Side-chain recognition in a minibinder for an invasion-associated protein

The target is an invasion-associated protein from Actinomycetota, possibly a single domain of it. Its site combines a largely nonpolar helix, neighboring strands rich in leucine and valine, and loops that carry arginines.

Target sequence: MDSGANTVGFDCSGLVRYAFAGVGVLIPRFSGDQYNAGRHVPPAEAKRGDLIFYGPGGGQHVTLYLGNGQMLEASGSAGKVTVSPVRKAGMTPFVTRIIEY

Starting binder: EEEEEEDEEEFEKMFPEEAKEARKAIKEHKNKPKEELEEVLKELDKESKEVKKELEKKPSKKIQKKFNKVLFKRIVVIILIIAS

Modelled complex:
């Protein structure tokens, strides 16, 4: 049905949606829809708070950019949140900026 | 609207302690100036590195939850900064 793992185990798509809701900003539930919920920015211009997407149309999973080449990933099924270096493999052509600053 | 409420409830079921900490962080920091929020973020980054080392030394669910909570707070503060 959906593009997969990011809807199973409540991965980073649910986490970022929850966090943005905390400041009154509503983004879609699924990563592929989140990819298109803001302005597409070249990855070289990414700023902390931007969403980084993987897989066709961003449907495979999403992370939150922390700055300094680091991103935050979550797996609800594993109960883990972690920080990883940004991976270029499988990344969509753009990151998505939800809040302009 | 109904989807929004359902999604928030589902997330809180999966990460109840982390959601509670995130709500506390929002209330505590939402009215702080950006410069103060930046200092809060620096302290959370330092804490997350310390907890990561602790988790690597002695993995446990208790320490993993501590790490999750610190990371959730980092996200909240980042979003508060960019929304300010």
């Amino acid at each position: 049905m959906d593009s997969g793992a990011n809807t199973v185990g409540f991965d980073c798509s649910g986490l970022v949606r929850y966090a943005f809701a905390g400041v009154g900003v509503l983004i879609p539930r699924f990563s592929g829809d989140q990819y298109n919920a803001g302005r597409h920015v070249p990855p070289a211009e990414a700023k902390r708070g931007d969403l980084i997407f993987y897989g066709p149309g961003g449907g495979q999973h999403v992370t939150l950019y922390l700055g300094n080449g680091q991103m935050l990933e979550a797996s609800g099924s594993a109960g883990k949140v972690t920080v990883s270096p940004v991976r270029k493999a499988g990344m969509t052509p753009f990151v998505t900026r939800i809040i302009e600053y | 609207e109904e989807e929004e409420e359902e999604d928030e409830e589902e997330f809180e079921k999966m990460f109840p302690e982390e959601a509670k900490e995130a709500r506390k962080a929002i209330k505590e920091h939402k009215n702080k100036p950006k410069e103060e929020l930046e200092e809060v973020l620096k302290e959370l980054d330092k804490e997350s590195k310390e907890v990561k080392k602790e988790l690597e030394k002695k993995p446990s669910k208790k320490i993993q939850k501590k790490f999750n909570k610190v990371l959730f707070k980092r996200i909240v503060v980042i979003i508060l900064i960019i929304a300010s």

The binder has 84 residues and four helices. Helix 4 lies across target L15, A19, F20, V23, L64, L72 and V81, while binder D7 in helix 1 and E38 in helix 3 form salt bridges with target R17 and R48. All structures and binding effects described here are predicted by computation, not measured. Each mutant is made from the best design so far, called the reference, and compared with it. Its replacements, all in the binder, are carried forward only if it becomes the new reference.

1. I79L/A83P is predicted to bind more weakly than the starting design. In helix 4, L79 meets the same target residues as the isoleucine, A19, F20 and V23. P83, however, gives up the alanine's contact with target V23 and only grazes target I99, and binder I75 loses target L15. Proline lacks the backbone NH that a helix uses for hydrogen bonding, so a disturbed helix end is a plausible cause.

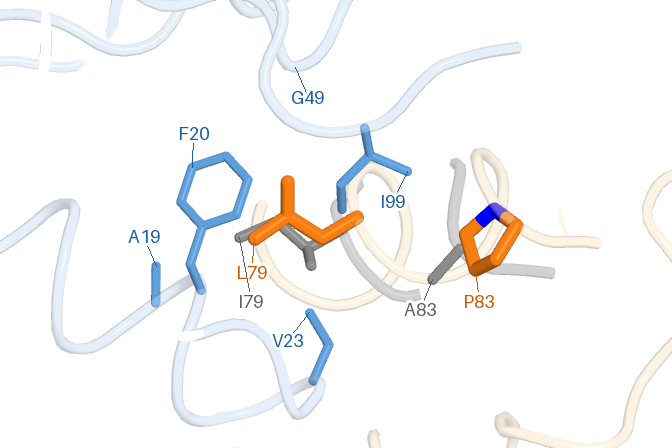
I79L/A83P near target A19, F20, V23 and I99, with old side chains in gray, new ones in orange and target residues in blue. Here and below, any dashes link polar atoms that lie close in one sampled model; some don't hold up in repeat predictions, and the text doesn't count them.

2. F11L/I78F is predicted to weaken binding. In helix 1, the leucine keeps target Y18 but no longer reaches target F10 or L15. In helix 4, F78 adds target G49, L64 and L66 to the isoleucine's contact with R48. Binder D7 also loses its salt bridge to target R17. The ring's wider reach brings no net gain, perhaps because its shape fits poorly.

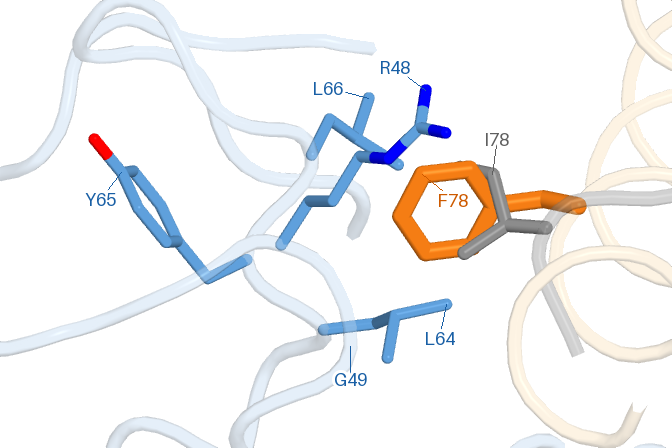
I78F beside target R48, G49, L64 and L66.

3. E4L/E8R is predicted to be harmless, with no clear benefit. Both replacements lie in helix 1. Like the glutamate, L4 only brushes target R17 and L26, and it now brushes A21 too. R8 exchanges a faint contact with target A21 for a firmer one with Y18, while binder F11 loses target F10. This edge of the interface seems tolerant of changes in charge.

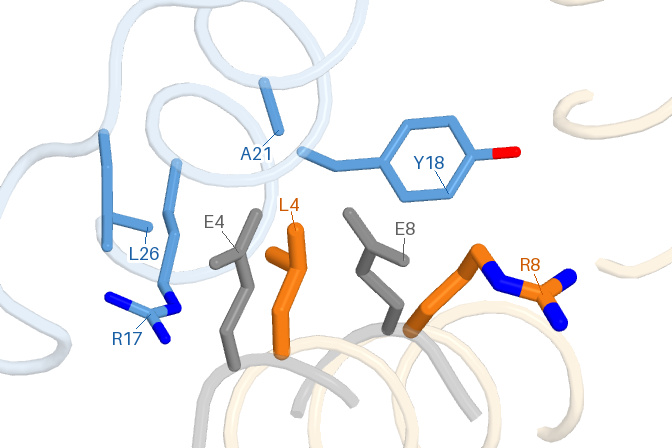
E4L/E8R near target R17, Y18, A21 and L26.

4. E4N/A25V is predicted to bind more tightly and becomes the reference. N4 keeps only a glancing contact with target R17, and position 25, in helix 2, has no lasting target contact as either residue. Elsewhere, binder R23 gains a hydrogen bond to target Y18 and binder N68 settles against target K80, although binder F11 loses target F10. The replaced side chains' own contacts do not explain the gain, which may be indirect.

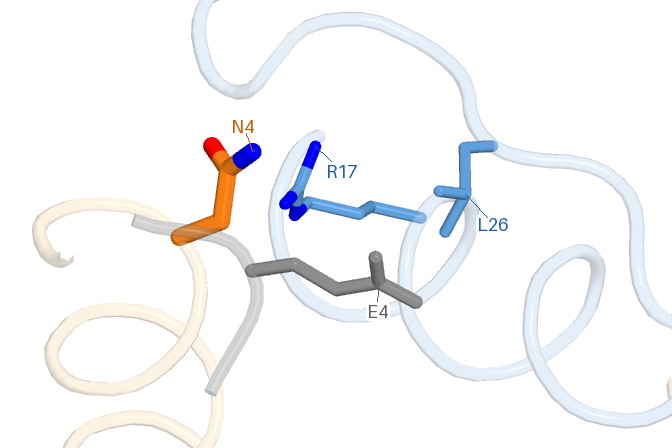
E4N near target R17 and L26.

5. E10R/L71E is predicted to leave binding about the same. In helix 1, R10 trades contact with target F10 for a position near the like charge of target R29. In helix 4, E71 still lies against target L72, V81 and V83, losing T82. Binder Q64 gains a hydrogen bond to the backbone of target V81, and binder F67 gains contact with that valine. These may offset the less favorable charges.

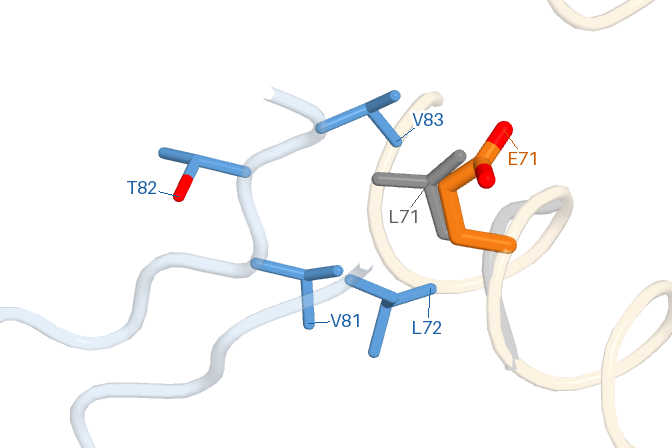
L71E against target L72, V81, T82 and V83.

6. For N4E/M14K/V40I/K66E, predicted binding is essentially unchanged. In helix 1, K14 rests against target F10, where the methionine only skimmed target D11 and G76. Positions 4, 40 and 66 make no persistent target contact in the mutant, and binder D7 loses some contact with target R29. Restoring E4 carries no evident cost here, which suggests that N4 is not essential.

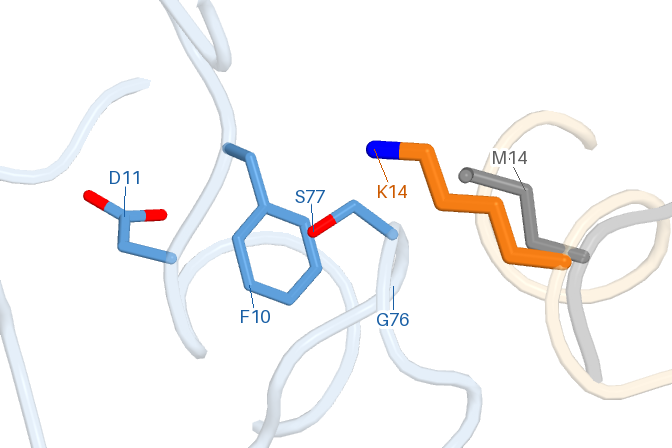
M14K near target F10, D11, G76 and S77.

7. H29E/I82P is predicted to bind far worse. Position 29, in helix 2, has no stable target contact before or after. P82 still meets target I99 and Y101, but its neighbor A83 loses target V23. The bond from binder R23 to target Y18 and the contact of binder N68 with target K80 also disappear. Proline probably distorts the last turn of helix 4, though H29E may contribute.

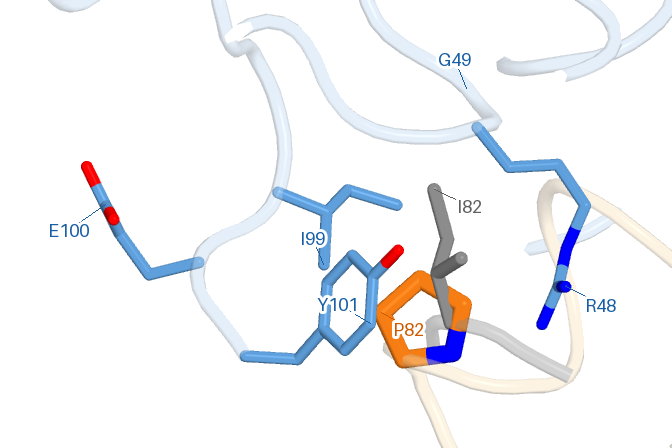
I82P near target R48, I99 and Y101.

8. F11G/E38T is predicted to be roughly neutral. Glycine leaves only a trace of the ring's contacts with target G14, L15 and Y18, and T38 cannot keep the salt bridge to target R48. Binder D7 also loses a salt bridge to target R29, and binder E12 a hydrogen bond to target Y18. New contacts from binder E10 to target R29 and binder F15 to target A74 may compensate. Neither F11 nor E38 appears indispensable.

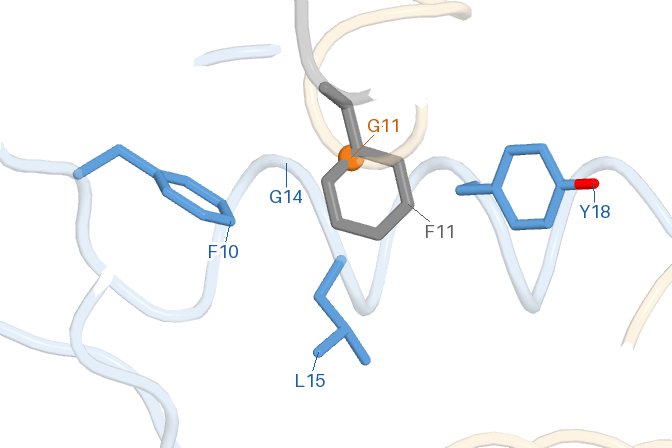
F11G near target F10, G14, L15 and Y18.

9. R23I/L71F/I81D/I82L is predicted to be very harmful. I23, in helix 2, cannot make the arginine's hydrogen bond to target Y18. In helix 4, F71 keeps target L72 and V83 but loses V81 and T82, while L82 adds target G49 to I99 and Y101. D81, whose predecessor barely reached target R48, forms a salt bridge with it, but binder E38 loses its own. A poorer fit along helix 4 is plausible, though no single replacement can be blamed.

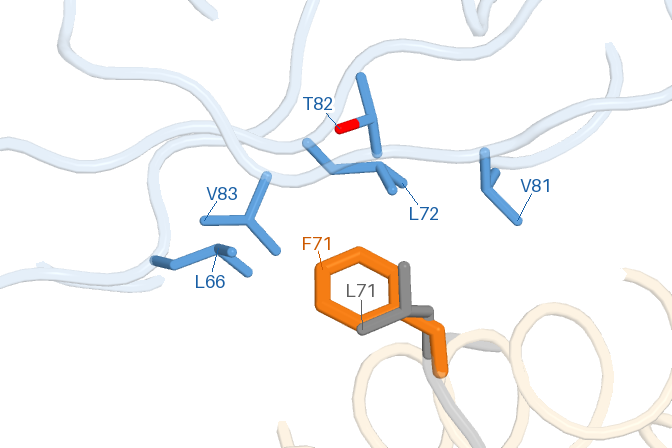
L71F near target L72, V81, T82 and V83.

10. F15V/I81Q is predicted to bind about as well as the reference. In the loop after helix 1, V15 contacts target Y18, whereas the phenylalanine lay against target G79. Q81 turns a marginal contact with target R48 into a hydrogen bond. Meanwhile, binder D7 loses its hold on target R29, and binder F11 loses target L15. The gains and losses seem to cancel.

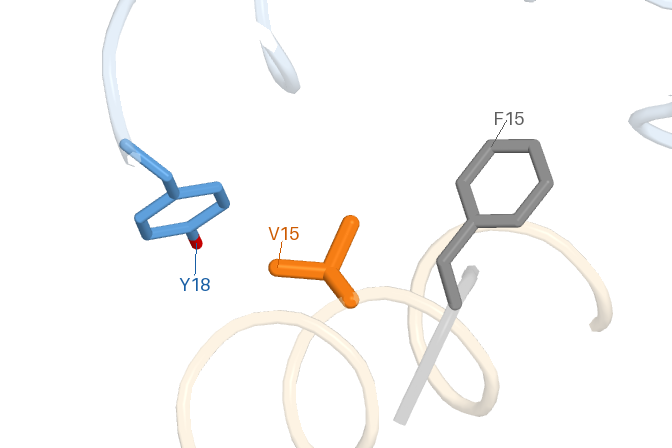
F15V near target Y18, with the old binder superimposed on the new pose.

11. Q64R/I82T is predicted to bind worse. In helix 4, R64 keeps contact with target K80 and adds a hydrogen bond to the backbone of target V81, but it places a positive charge beside the lysine. T82 meets target I99 and Y101 with a smaller, more polar side chain than before. Binder N68 no longer packs against target K80 or V81. Repulsion and poorer nonpolar burial could each contribute.

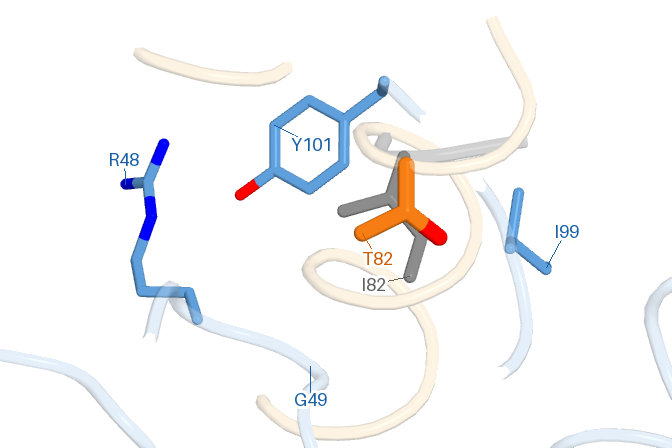
I82T near target R48, I99 and Y101.

12. N68F/L71I is predicted to be harmful. In helix 4, the amide of N68 hydrogen-bonds to the backbone of target G79 and V81. Phenylalanine cannot do so, although it contacts target L15, A78 and V81. I71 keeps target L72 and V81 but loses T82 and V83, and binder Q64 loses target K80. The new nonpolar contacts probably fail to repay the loss of the backbone bonds.

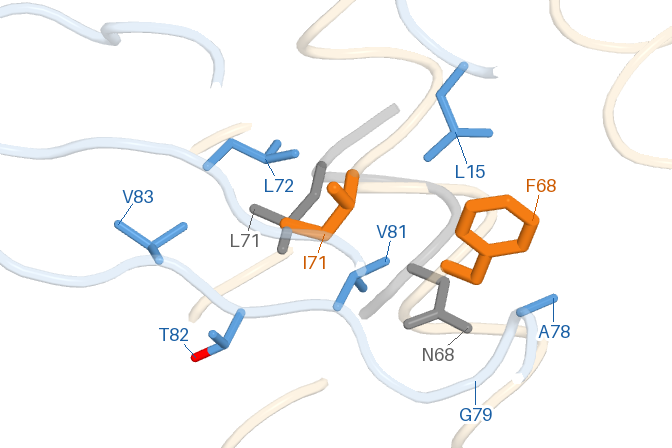
N68F/L71I near target L15, L72, G79, V81 and V83.

13. F72I/I75A is predicted to strengthen binding, and this mutant becomes the reference. Both helix 4 side chains shrink. I72 preserves the ring's contacts with target L15 and V81. A75 only grazes target L64 and L72, whereas the isoleucine pressed against both and against L15. With no added contact to explain the gain, one possibility is that less bulk lets the helix seat more comfortably.

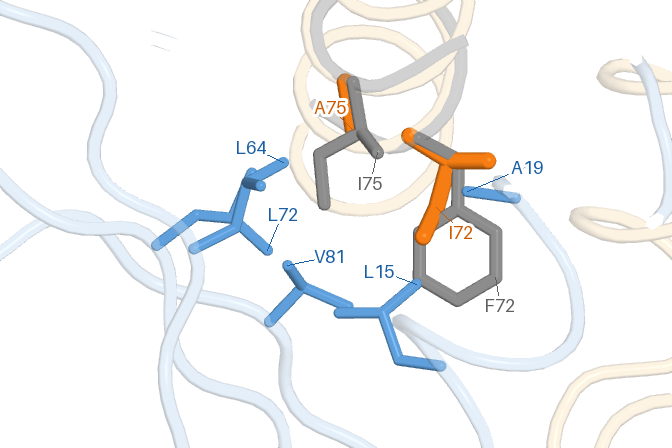
F72I/I75A facing target L15, L64, L72 and V81.

14. L41Y/F67Y/I79L/L80M is predicted to be helpful and is adopted as the reference. Y41, in helix 3, lightly touches target R48 and now L66. In helix 4, Y67 lightly touches target V81, T82 and now V83. L79 keeps target A19, F20 and V23, M80 keeps V23, and binder V76 gains target A19. Small adjustments in fit may add up, but the credit cannot be divided. The presence of I79L here points to A83P as the likelier liability in mutant 1.

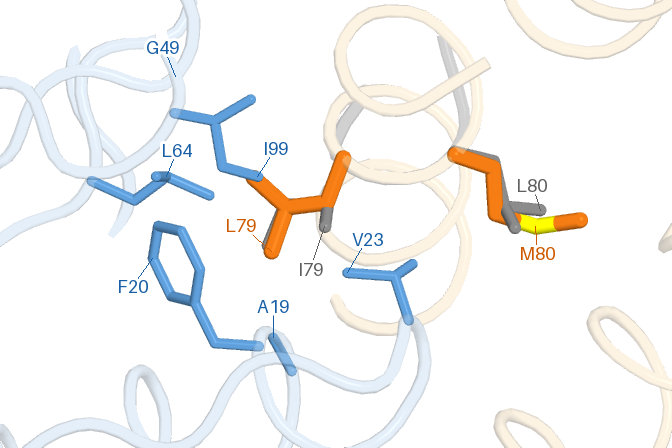
I79L/L80M near target A19, F20 and V23.

15. M14K/F15H is predicted to bind better and takes over as the reference. At the end of helix 1, M14 lay against target G76, and F15 against target G76, G79, K80 and V81. Neither new side chain keeps a lasting target contact. Binder E8 gains target A21, while binder R23 loses its hydrogen bond to target Y18. The contacts do not account for the improvement, though polar residues may suit these positions if they face solvent.

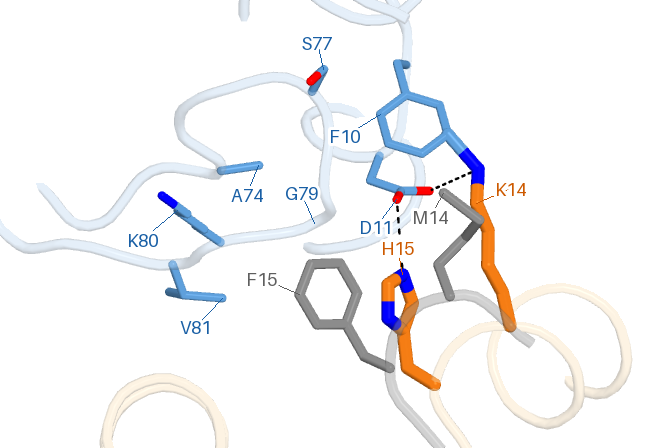
M14K/F15H near target F10, G79, K80 and V81.

16. V76P/A83P is predicted to bind much more weakly. P76 loses the valine's contact with target A19 and only skims V23. P83 again leaves target V23 for a faint contact with I99. Binder M80 also loses target V23, and binder N68 loses target K80. A proline within helix 4 probably bends it away from the target helix, adding to the disturbance at its end.

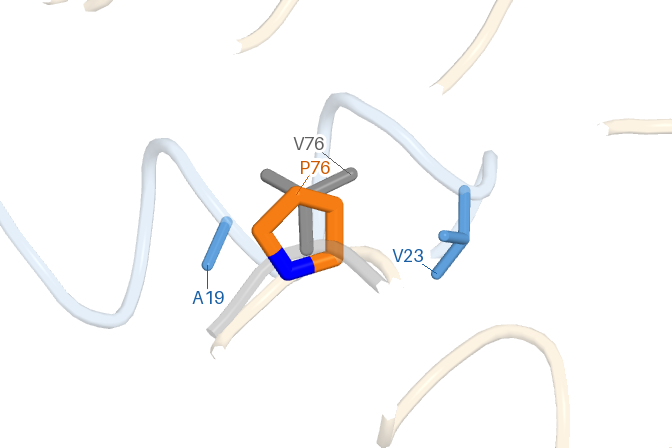
V76P near target A19 and V23.

17. I78T/A83P is predicted to weaken binding. T78 keeps the isoleucine's contacts with target R48 and L66 but offers less nonpolar surface, and P83 once more loses target V23. Binder Y41 gains contact with target R48 and a hydrogen bond to the backbone of L66, while binder I72 loses target L15 and binder E8 loses target Y18. Every mutant with A83P is predicted to bind worse, so the threonine need not be responsible.

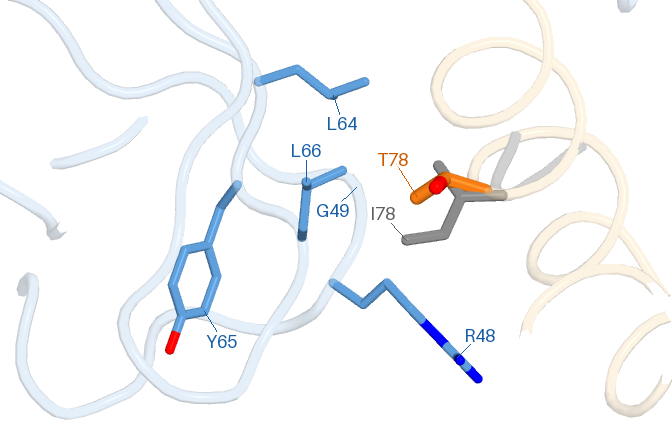
I78T beside target R48, L64 and L66.

The best design overall is mutant 15, which carries E4N/M14K/F15H/A25V/L41Y/F67Y/F72I/I75A/I79L/L80M. It is predicted to bind far better than the starting design, and its interface is modelled with confidence.

Final binder: EEENEEDEEEFEKKHPEEAKEARKVIKEHKNKPKEELEEVYKELDKESKEVKKELEKKPSKKIQKKYNKVLIKRAVVILMIIAS

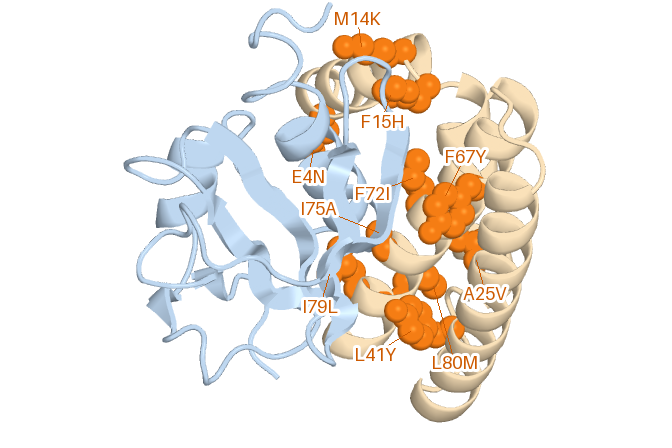
The final complex, with the target in pale blue, the binder in pale orange and side chains that differ from the start as orange spheres.

The predictions favor an unbroken helix 4 with a nonpolar face of moderate bulk. On the binder, this means I72 against target L15 and V81, paired with a small A75, and V76, L79, M80 and A83 along the target helix from A19 to V23. Isoleucine is favored at binder 78, beside target R48 and L66, and at binder 82, against target I99 and Y101, although the alternatives were tried only alongside other replacements. Binder L71 covers target V81 to V83, with glutamate also tolerated in one combination.

Among polar residues, the predictions favor binder N68, whose amide bonds to the backbone of target G79 and V81, and a neutral Q64 beside target K80. At the rim, binder D7, E10 and E38 pair with target R17, R29 and R48, and binder F11 and E12 meet target Y18, but this region is more forgiving. Binder positions 14 and 15 can be polar and need not touch the target. The predictions argue most consistently against proline in helix 4 and, more tentatively, against aromatic rings at binder 68, 71 or 78, a positive charge beside target K80, and bulk added merely to increase contact.